Antibody Fv variants against a Bacteroidota ribosomal-protein-alanine N-acetyltransferase

The site on this Bacteroidota ribosomal-protein-alanine N-acetyltransferase posed a problem of mixed chemistry. Acidic and basic side chains lay among aromatic and aliphatic ones, so an antibody had to cover nonpolar surface without stranding charges away from water. All structures and outcomes described here were computed, and none was checked by experiment.

Target sequence: MLSPNFNPFPVLVTERLILRRFTRDDAADLFEMRSNETVMQYIHRPINKTIDDAIALIDVIEDLLGKNDGITWCICLKNNDKYIGSIGFWRIEKDSHRAEIGYLLNPAYQGQGLMQEAITAAIDYGFNVMKLHSIGAYVSPGNFASIKLLLKNNFVQEAYFKEDHLYNGRFEDTMVYSLLTQT

Starting Fv: VH: QVQLQQSGPRLVRPSQTLSLTCAISGDSVNSRNRWWSWIRQSPSRGLEWLGRTEFTMFGLNYYAVSVKSRITVNPDTSRNQFTLQLNSVTPEDTALYYCARIGSRRRELVALAYWGQGTLVTVSS VL: QSALTQPASVSGSPGQSITISCTGTSSVDIRDSFISWYQQHPDKAPKVLLYDVSNRPSGVSSRFSGSKSGNTASLTISGLQAEDQADYHCSSLTPNDLWVFGGGTKLTVL

Co-folded model of the target and the binder:
């Protein structure tokens, strides 16, 4: 059984980014992201309506972290500490040595390779520190930007589930991508 | 087969927090496309859906408007269970409480087909 | 007050057919919503009879059928049997993904 340990918190540093722990001080920035309809269009959850919604999410992230059941990083620019998004392994299947990766990026910072830097660091941590055997990603078929990112990182489509998720009275499709650890 | 086993107190005093636990077997609380729900039943109000949690990175819990200010439903992956916390209870919160699993797939016949055994909670001094 | 309106009670004799209605209220419009029906015997948890208006899960008798016309859904039980004596609840999943229930209908088999 996989036994990840996120204490002390594993800060990750890239050329342009610092991936750090959430605190409640991040609630305003998280709220701004999660109240934005463009950001949330492929995430089948209600947009945030108040800052309390963002605080509640941070509390869930912190609870999972404390139990070693999930990890979510704030993605910040190294030079000015600007919060630009999130990335993490939020669903860990310890018996199967597998985790689900999720990420969110501020639209103002898209197209600059920033999420590519973040996902490279997270994948490396997942395989080399957490000792994952595989990483999964679940995406809407219309989320072309996410699909391109996954393919660029050698994820392989393993499944297409028709109408497997109900949101706002409509059934939505889900694509499943996986990445296996290298020998 | 999925089974839901409830536990928690049967008597709670007014103004206190009602806390119930629902242990899951035959499924995982962090499974995809699962809505882990709490419902209560009283003679005066019938069945009343209270809220649910879905285990996602970006998700929020959904709560009935009537209890939204007082309710929290949380998954617990380490014990494979989910909980209900209802703050500031009054005698009007006296009811038979059920946990239930809802699937979000098109064949939703199983959505509320997996119910706990029920816990009668009395709120009185 | 219940979000959906059901008759408080209905009755019938063995072999007869009965219908239980479930009508949206001013606060809940069910014309475009999923409707489910549940049977509940005394001291038991509810059991799903129908989902999405008219679909029967495996193991539910074809004597149970459902329909919806406008803002009213209906559960019909044909060939009434003694074991059909129970409470019957309708529910809806609103477009905002909130569940709501009707007040329940007590069926007596005479």
């Amino acid at each position: 059984m996989l036994s990840p340990n996120f204490n002390p918190f594993p800060v990750l540093v890239t050329e342009r980014l610092i991936l750090r722990r959430f605190t409640r001080d991040d609630a305003a920035d998280l709220f701004e992201m999660r109240s934005n309809e463009t950001v949330m269009q492929y995430i089948h959850r209600p947009i945030n309506k108040t800052i309390d919604d963002a605080i509640a999410l941070i509390d869930v992230i912190e609870d999972l972290l404390g139990k070693n059941d999930g990890i979510t990083w704030c993605i910040c620019l190294k030079n000015n500490d600007k919060y630009i998004g999130s990335i993490g392994f939020w669903r860990i299947e310890k018996d199967s040595h597998r985790a689900e990766i999720g990420y969110l990026l501020n639209p103002a910072y898209q197209g600059q390779g920033l999420m590519q830097e973040a996902i490279t660091a997270a994948i490396d941590y997942g395989f080399n520190v957490m000792k994952l055997h595989s990483i999964g990603a679940y995406v809407s078929p219309g989320n072309f930007a996410s699909i391109k990112l996954l393919l660029k990182n050698n994820f392989v489509q393993e499944a297409y589930f028709k109408e497997d998720h109900l949101y706002n009275g409509r059934f939505e499709d889900t694509m499943v991508y996986s990445l296996l650890t290298q020998t | 087969q999925v089974q839901l086993q409830q536990s928690g107190p049967r008597l709670v005093r007014p103004s206190q927090t009602l806390s119930l636990t629902c242990a899951i077997s035959g499924d995982s609380v962090n499974s995809r496309n699962r809505w882990w729900s709490w419902i209560r039943q009283s003679p005066s109000r019938g069945l009343e859906w209270l809220g649910r949690t879905e285990f996602t990175m970006f998700g929020l819990n959904y709560y009935a408007v009537s209890v939204k200010s007082r309710i929290t439903v949380n998954p617990d992956t380490s014990r494979n269970q989910f909980t209900l916390q209802l703050n500031s209870v009054t005698p009007e919160d006296t009811a038979l409480y059920y946990c239930a699993r809802i699937g979000s797939r098109r064949r939703e016949l199983v959505a509320l087909a997996y119910w706990g055994q029920g816990t009668l909670v009395t709120v009185s001094s | 007050q219940s979000a959906l309106t059901q008759p408080a009670s209905v009755s019938g004799s063995p072999g007869q057919s009965i219908t239980i209605s479930c009508t949206g209220t001013s606060s809940v419009d069910i014309r475009d919503s999923f409707i489910s029906w549940y049977q509940q015997h005394p001291d038991k948890a509810p059991k799903v009879l129908l989902y999405d208006v008219s679909n029967r899960p495996s193991g539910v008798s074809s004597r149970f059928s459902g329909s919806k016309s406008g803002n009213t859904a209906s559960l019909t039980i044909s060939g009434l049997q003694a074991e059909d004596q129970a409470d019957y609840h309708c529910s809806s999943l609103t477009p905002n993904d909130l569940w709501v229930f009707g007040g329940g209908t007590k069926l007596t088999v005479l």

Binder residues are marked HC (heavy chain) or LC (light chain), and unmarked residues belong to the target. Numbering is sequential along each chain. The baseline means the best design up to that point.

The first design made the swap LC R31G in CDR-L1, where the arginine had no lasting target contact. Our model suggested that this enhanced recognition of the target, and it became the baseline. The glycine made no lasting contact either, leaving the gain unexplained.

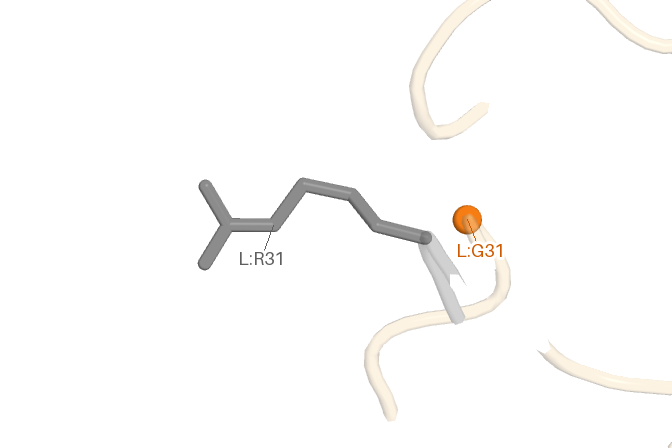
LC R31G, with the old side chain gray and the new residue orange; target residues, blue in close-ups, are too distant to appear. In every panel, a dashed line is a polar contact in that particular model; some don't hold up in repeat predictions, and the text doesn't count them.

Next came HC F55W, HC T56M and HC M57I in CDR-H2. The phenylalanine had rested against L64, W90 and R91, the threonine against R45 and W90, and the methionine against I87, W90 and G102. This binder was predicted to be a far weaker hit than the baseline. It could not be placed reliably; reshaping three neighbors of W90 at once may have spoiled the fit.

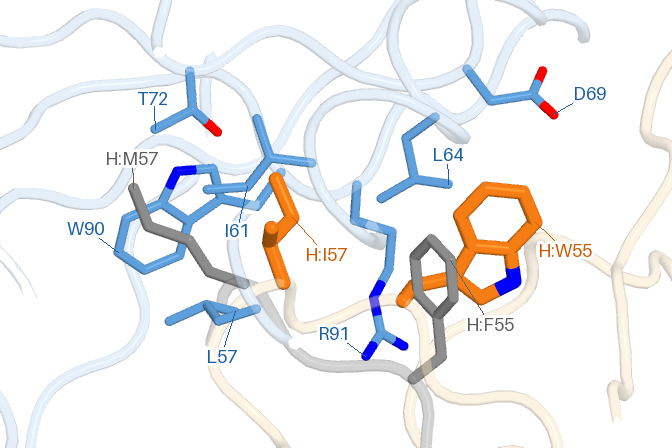
HC M57I and HC F55W near target L64, T72, W90 and R91.

Another design combined HC R32K, HC N33D and LC P95R. In CDR-H1, the arginine had lain against R91 and Y138 and formed a salt bridge with E100, while the asparagine hydrogen-bonded to the D164 backbone. The CDR-L3 proline had grazed N168. Once these swaps were introduced, the modelled interaction weakened sharply. No dependable structure emerged, though an aspartate beside D164 could have been repelled.

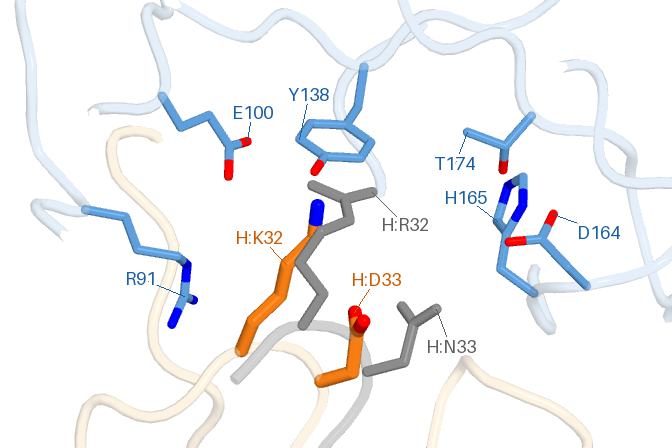
HC R32K and HC N33D near target R91, E100, Y138 and D164.

HC E54H, HC F55Q and HC F58D replaced a glutamate paired with R45, the ring beside W90, and a second ring touching R34, I43 and L104. Seemingly, this variant's predicted affinity was far lower than the baseline's. Its placement was uncertain, and no one swap could be blamed.

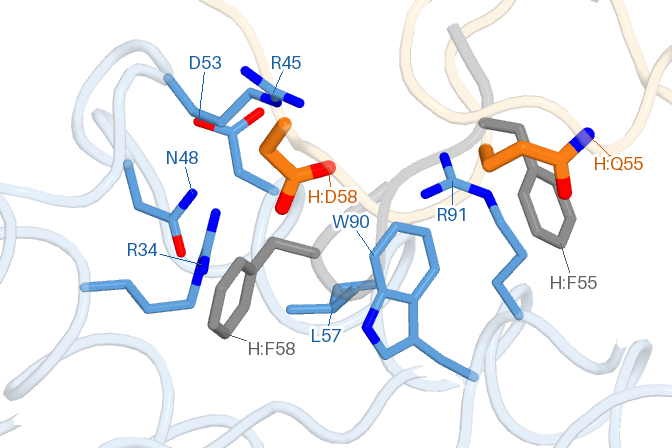
HC F58D and HC F55Q, overlaid on the baseline pose near target R34, R45, W90 and R91.

HC R32E alone reversed the charge that sat against R91 and Y138 and paired with E100. In this variant, the computed interaction was greatly weakened. There was no trustworthy pose, but an acid facing E100 plausibly cost more than was gained by relieving repulsion from R91.

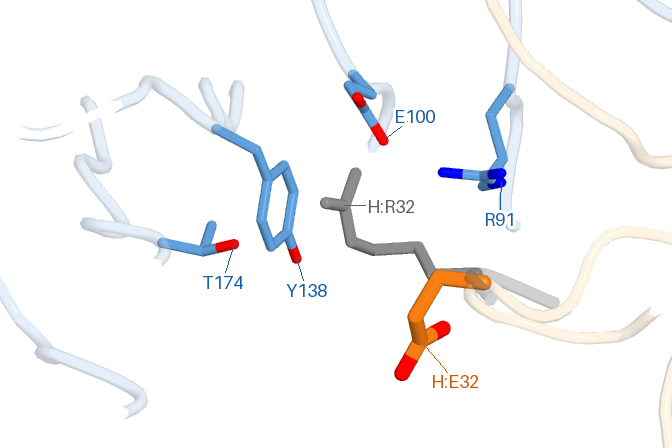
HC R32E, overlaid on the baseline pose near target R91, E100 and Y138.

HC R32Y, HC E54Q and HC R107Y put neutral residues in place of those paired with E100, R45 and E163, respectively. Our model suggested that they severely hindered recognition. The binding geometry was unresolved; giving up charge pairs in all three heavy-chain loops was a possible cause.

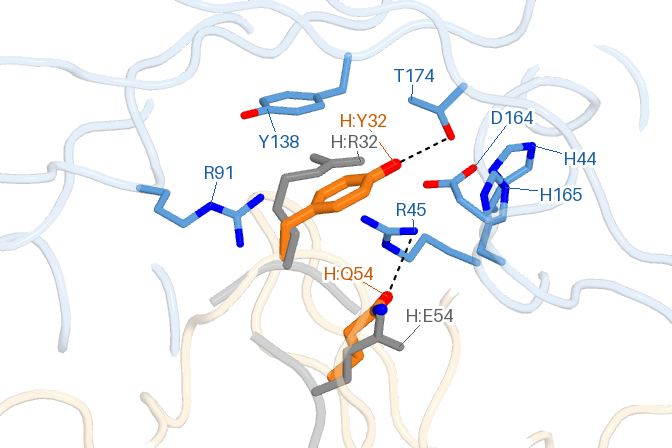
HC R32Y and HC E54Q near target R45, R91 and Y138.

LC D97S shortened a CDR-L3 residue that had hydrogen-bonded to the N168 backbone. The binder was predicted to be a comparable hit to the baseline, which was kept. Serine made no persistent contact, suggesting that the bond contributed little in this setting.

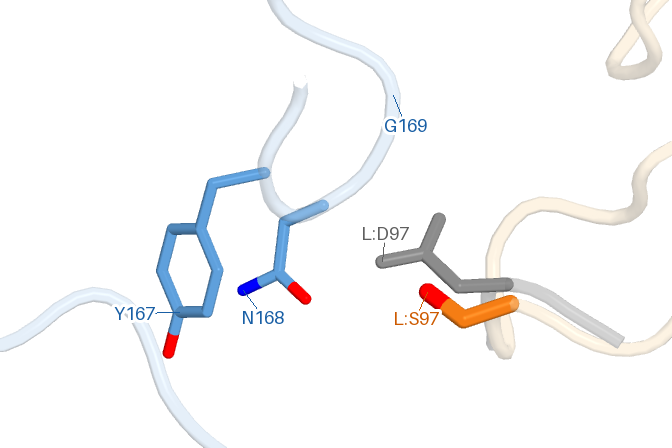
LC D97S near target Y167, N168 and G169.

HC V110T changed a CDR-H3 valine that had brushed L166 and F171. Once it was introduced, the predicted interaction strengthened, and the swap was carried forward. Threonine touched the same residues just as lightly. A hydroxyl on a similarly shaped side chain may have suited the edge of this nonpolar patch, but the contacts showed no clear cause.

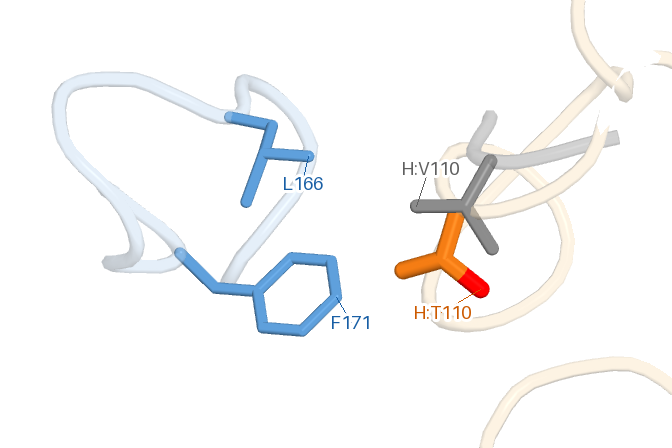
HC V110T near target L166 and F171.

The next design carried HC F55E, HC L60Q and HC L109F. The phenylalanine had leaned on L64, W90 and R91, HC L60 had no stable partner, and HC L109 had met F171. The variant's computed affinity appeared far lower than the baseline's. With no reliable pose, a charge near W90 and crowding at F171 both remained possible explanations.

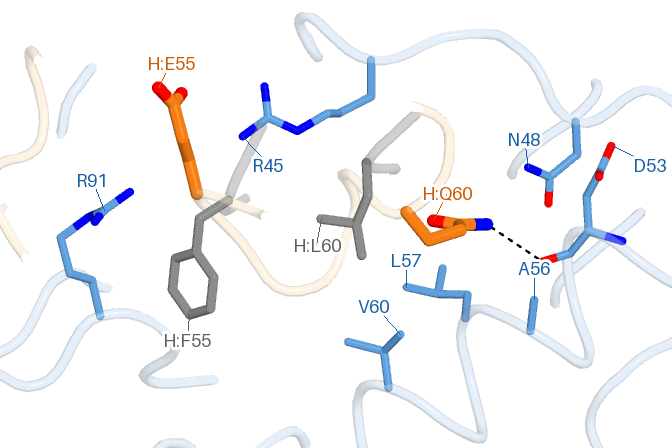
HC L60Q and HC F55E near target R45, L57, V60 and R91.

LC G31R restored the starting arginine in place of a glycine without regular target contact. In this variant, the predicted interaction was preserved, and the baseline kept its glycine. The arginine again found no partner, and HC R32 lost its bridge to E100 at no evident cost. The earlier advantage of glycine therefore looked uncertain or dependent on context.

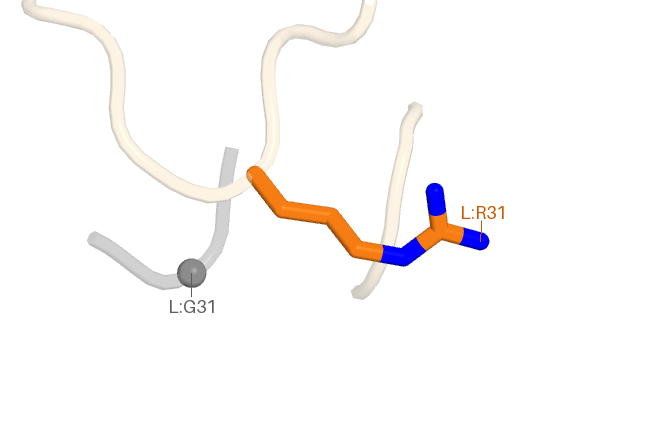
LC G31R, with no target residue near enough to draw.

HC R32T, HC F55V and HC M57V put short, branched side chains at three positions. The arginine had reached E100 and Y138, the phenylalanine L64, W90 and R91, and the methionine S86, I87, W90 and G102. Our model suggested that the swaps strongly hindered recognition. No convincing complex resulted, perhaps because the shorter residues could not span those distances.

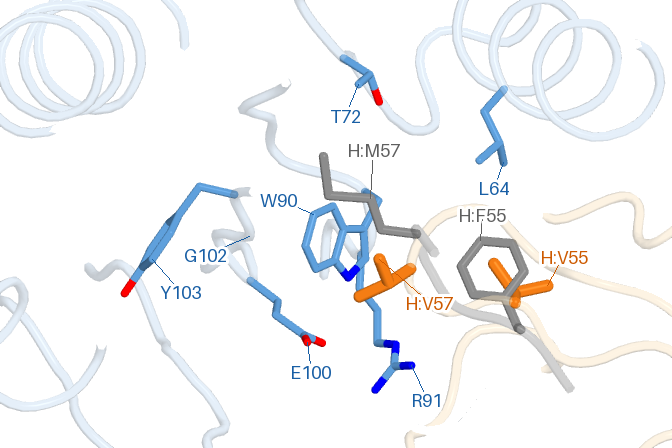
HC M57V and HC F55V near target L64, T72, W90 and R91.

HC S31A, HC F55P and HC F58D came together. The serine had skimmed R91, HC F55 had covered L64, W90 and R91, and HC F58 had lain among R34, I43, G102, Y103 and L104. This binder was predicted to be a stronger hit than the baseline and replaced it.

The aspartate formed salt bridges with R34 and R45 and touched L57, while alanine and proline only grazed R91. HC M57 gained contact with G88 and HC T110 settled against F171, although the bridges from HC R32 to E100, HC E54 to R45 and HC D76 to K67 disappeared. An acid between two arginines made chemical sense, yet HC F58D had fared badly alongside HC E54H and HC F55Q. Any benefit probably depended on the surrounding loop, perhaps as shaped by proline, and the credit belonged to the set.

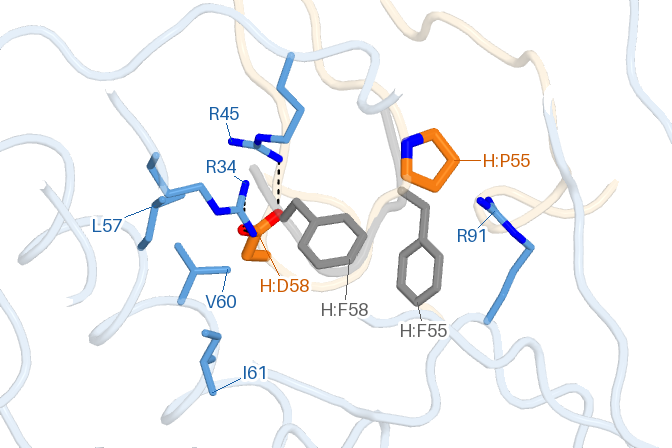
HC F58D and HC F55P near target R34, R45, L57 and R91, with the earlier binder overlaid on the variant's pose.

HC N33R, HC R106K and LC D97G followed. The asparagine had hydrogen-bonded to D164 and H165, the arginine had touched E163, and the aspartate had met Y167 and bonded to the N168 and G169 backbone. Once these swaps were made, the modelled interaction weakened greatly. The pose was indeterminate, but a long arginine may have been unable to reproduce the asparagine's close hydrogen bonds.

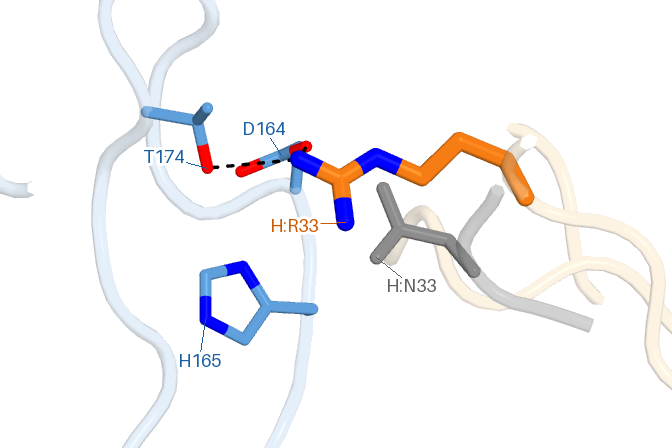
HC N33R near target D164, H165 and T174.

LC L93I moved the branch point of a CDR-L3 side chain in light contact with L166. Seemingly, the variant's predicted affinity was lower than the baseline's. Isoleucine still brushed L166, but HC M57 lost contact with T72 and G88, hinting at a shift in how the Fv sat.

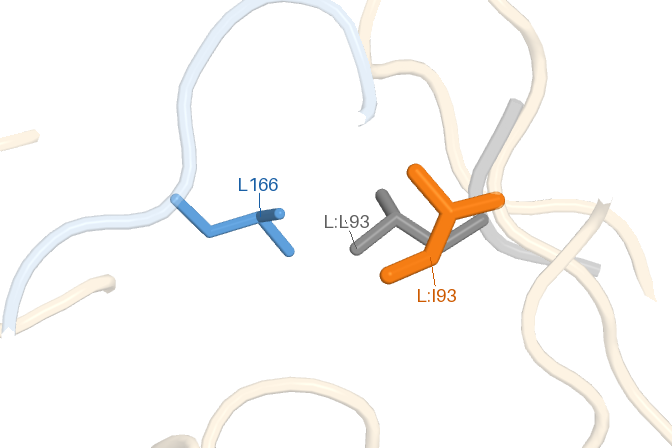
LC L93I near target L166.

HC E54R reversed the charge of a CDR-H2 residue that by then only skimmed H165. In this variant, the computed interaction was severely weakened. Arginine grazed H44, H165 and L166, HC M57 traded G88 for L64, HC W35 lost L166, and HC L109 lost F171. The larger, positive side chain probably disturbed packing across the interface.

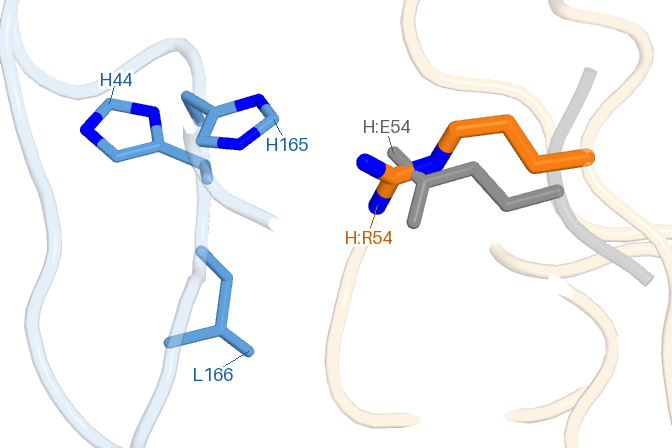
HC E54R near target H44, H165 and L166.

HC R107S, LC F34Y and LC P95S were tried together. The arginine had paired with E163 and touched F171, the phenylalanine had covered L166, G169 and F171, and the proline had shared a backbone hydrogen bond with G169. Our model suggested that these swaps greatly hindered recognition. HC S107 had no lasting contact, LC Y34 kept only F171, and LC S95 merely brushed N168 and G169. HC N33 also lost its bond to H165, and HC M57 moved from T72 and G88 to I61. LC L93 gained contact with L166, but the combined losses likely outweighed it.

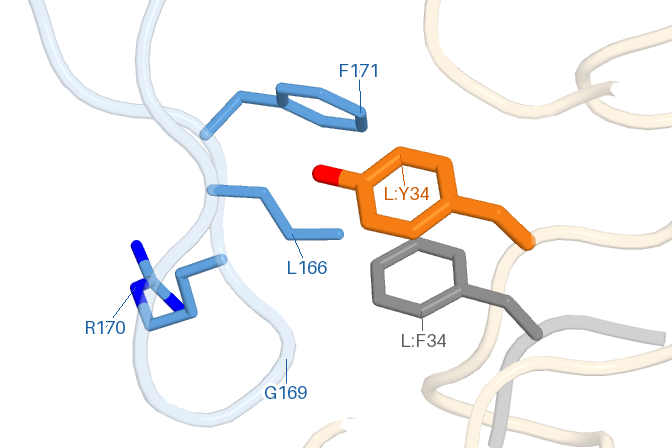
LC F34Y near target L166, G169, R170 and F171.

The best design overall carried LC R31G, HC V110T, HC S31A, HC F55P and HC F58D. It was predicted to be far better than the start, with moderate confidence in its modelled interface.

Final Fv: VH: QVQLQQSGPRLVRPSQTLSLTCAISGDSVNARNRWWSWIRQSPSRGLEWLGRTEPTMDGLNYYAVSVKSRITVNPDTSRNQFTLQLNSVTPEDTALYYCARIGSRRRELTALAYWGQGTLVTVSS VL: QSALTQPASVSGSPGQSITISCTGTSSVDIGDSFISWYQQHPDKAPKVLLYDVSNRPSGVSSRFSGSKSGNTASLTISGLQAEDQADYHCSSLTPNDLWVFGGGTKLTVL

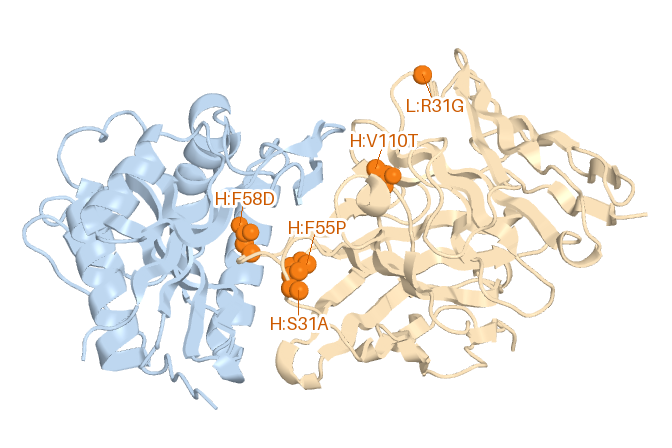
The whole final complex, with the target pale blue, the binder pale orange and the side chains that differ from the start as orange spheres.

The predictions favored a binder that matched each patch of the target. In CDR-H2, that meant an acid, HC D58, facing R34 and R45 in a loop containing HC P55, with HC T56 hydrogen-bonding to R45 and the flexible, nonpolar HC M57 against T72, G88 and W90. The acidic stretch was met by positive residues, HC R32 at D164 and HC R107 at E163, and by a compact amide, HC N33, at D164 and H165. Nonpolar HC W35, HC L109 and LC F34 covered the L166 and F171 patch, with HC T110 alongside.

Single swaps argued against an acid at HC 32, arginine at HC 54 and isoleucine at LC 93. Most other preferences rested on modelled contacts and grouped swaps, which usually fared badly when they replaced several contacting residues at once.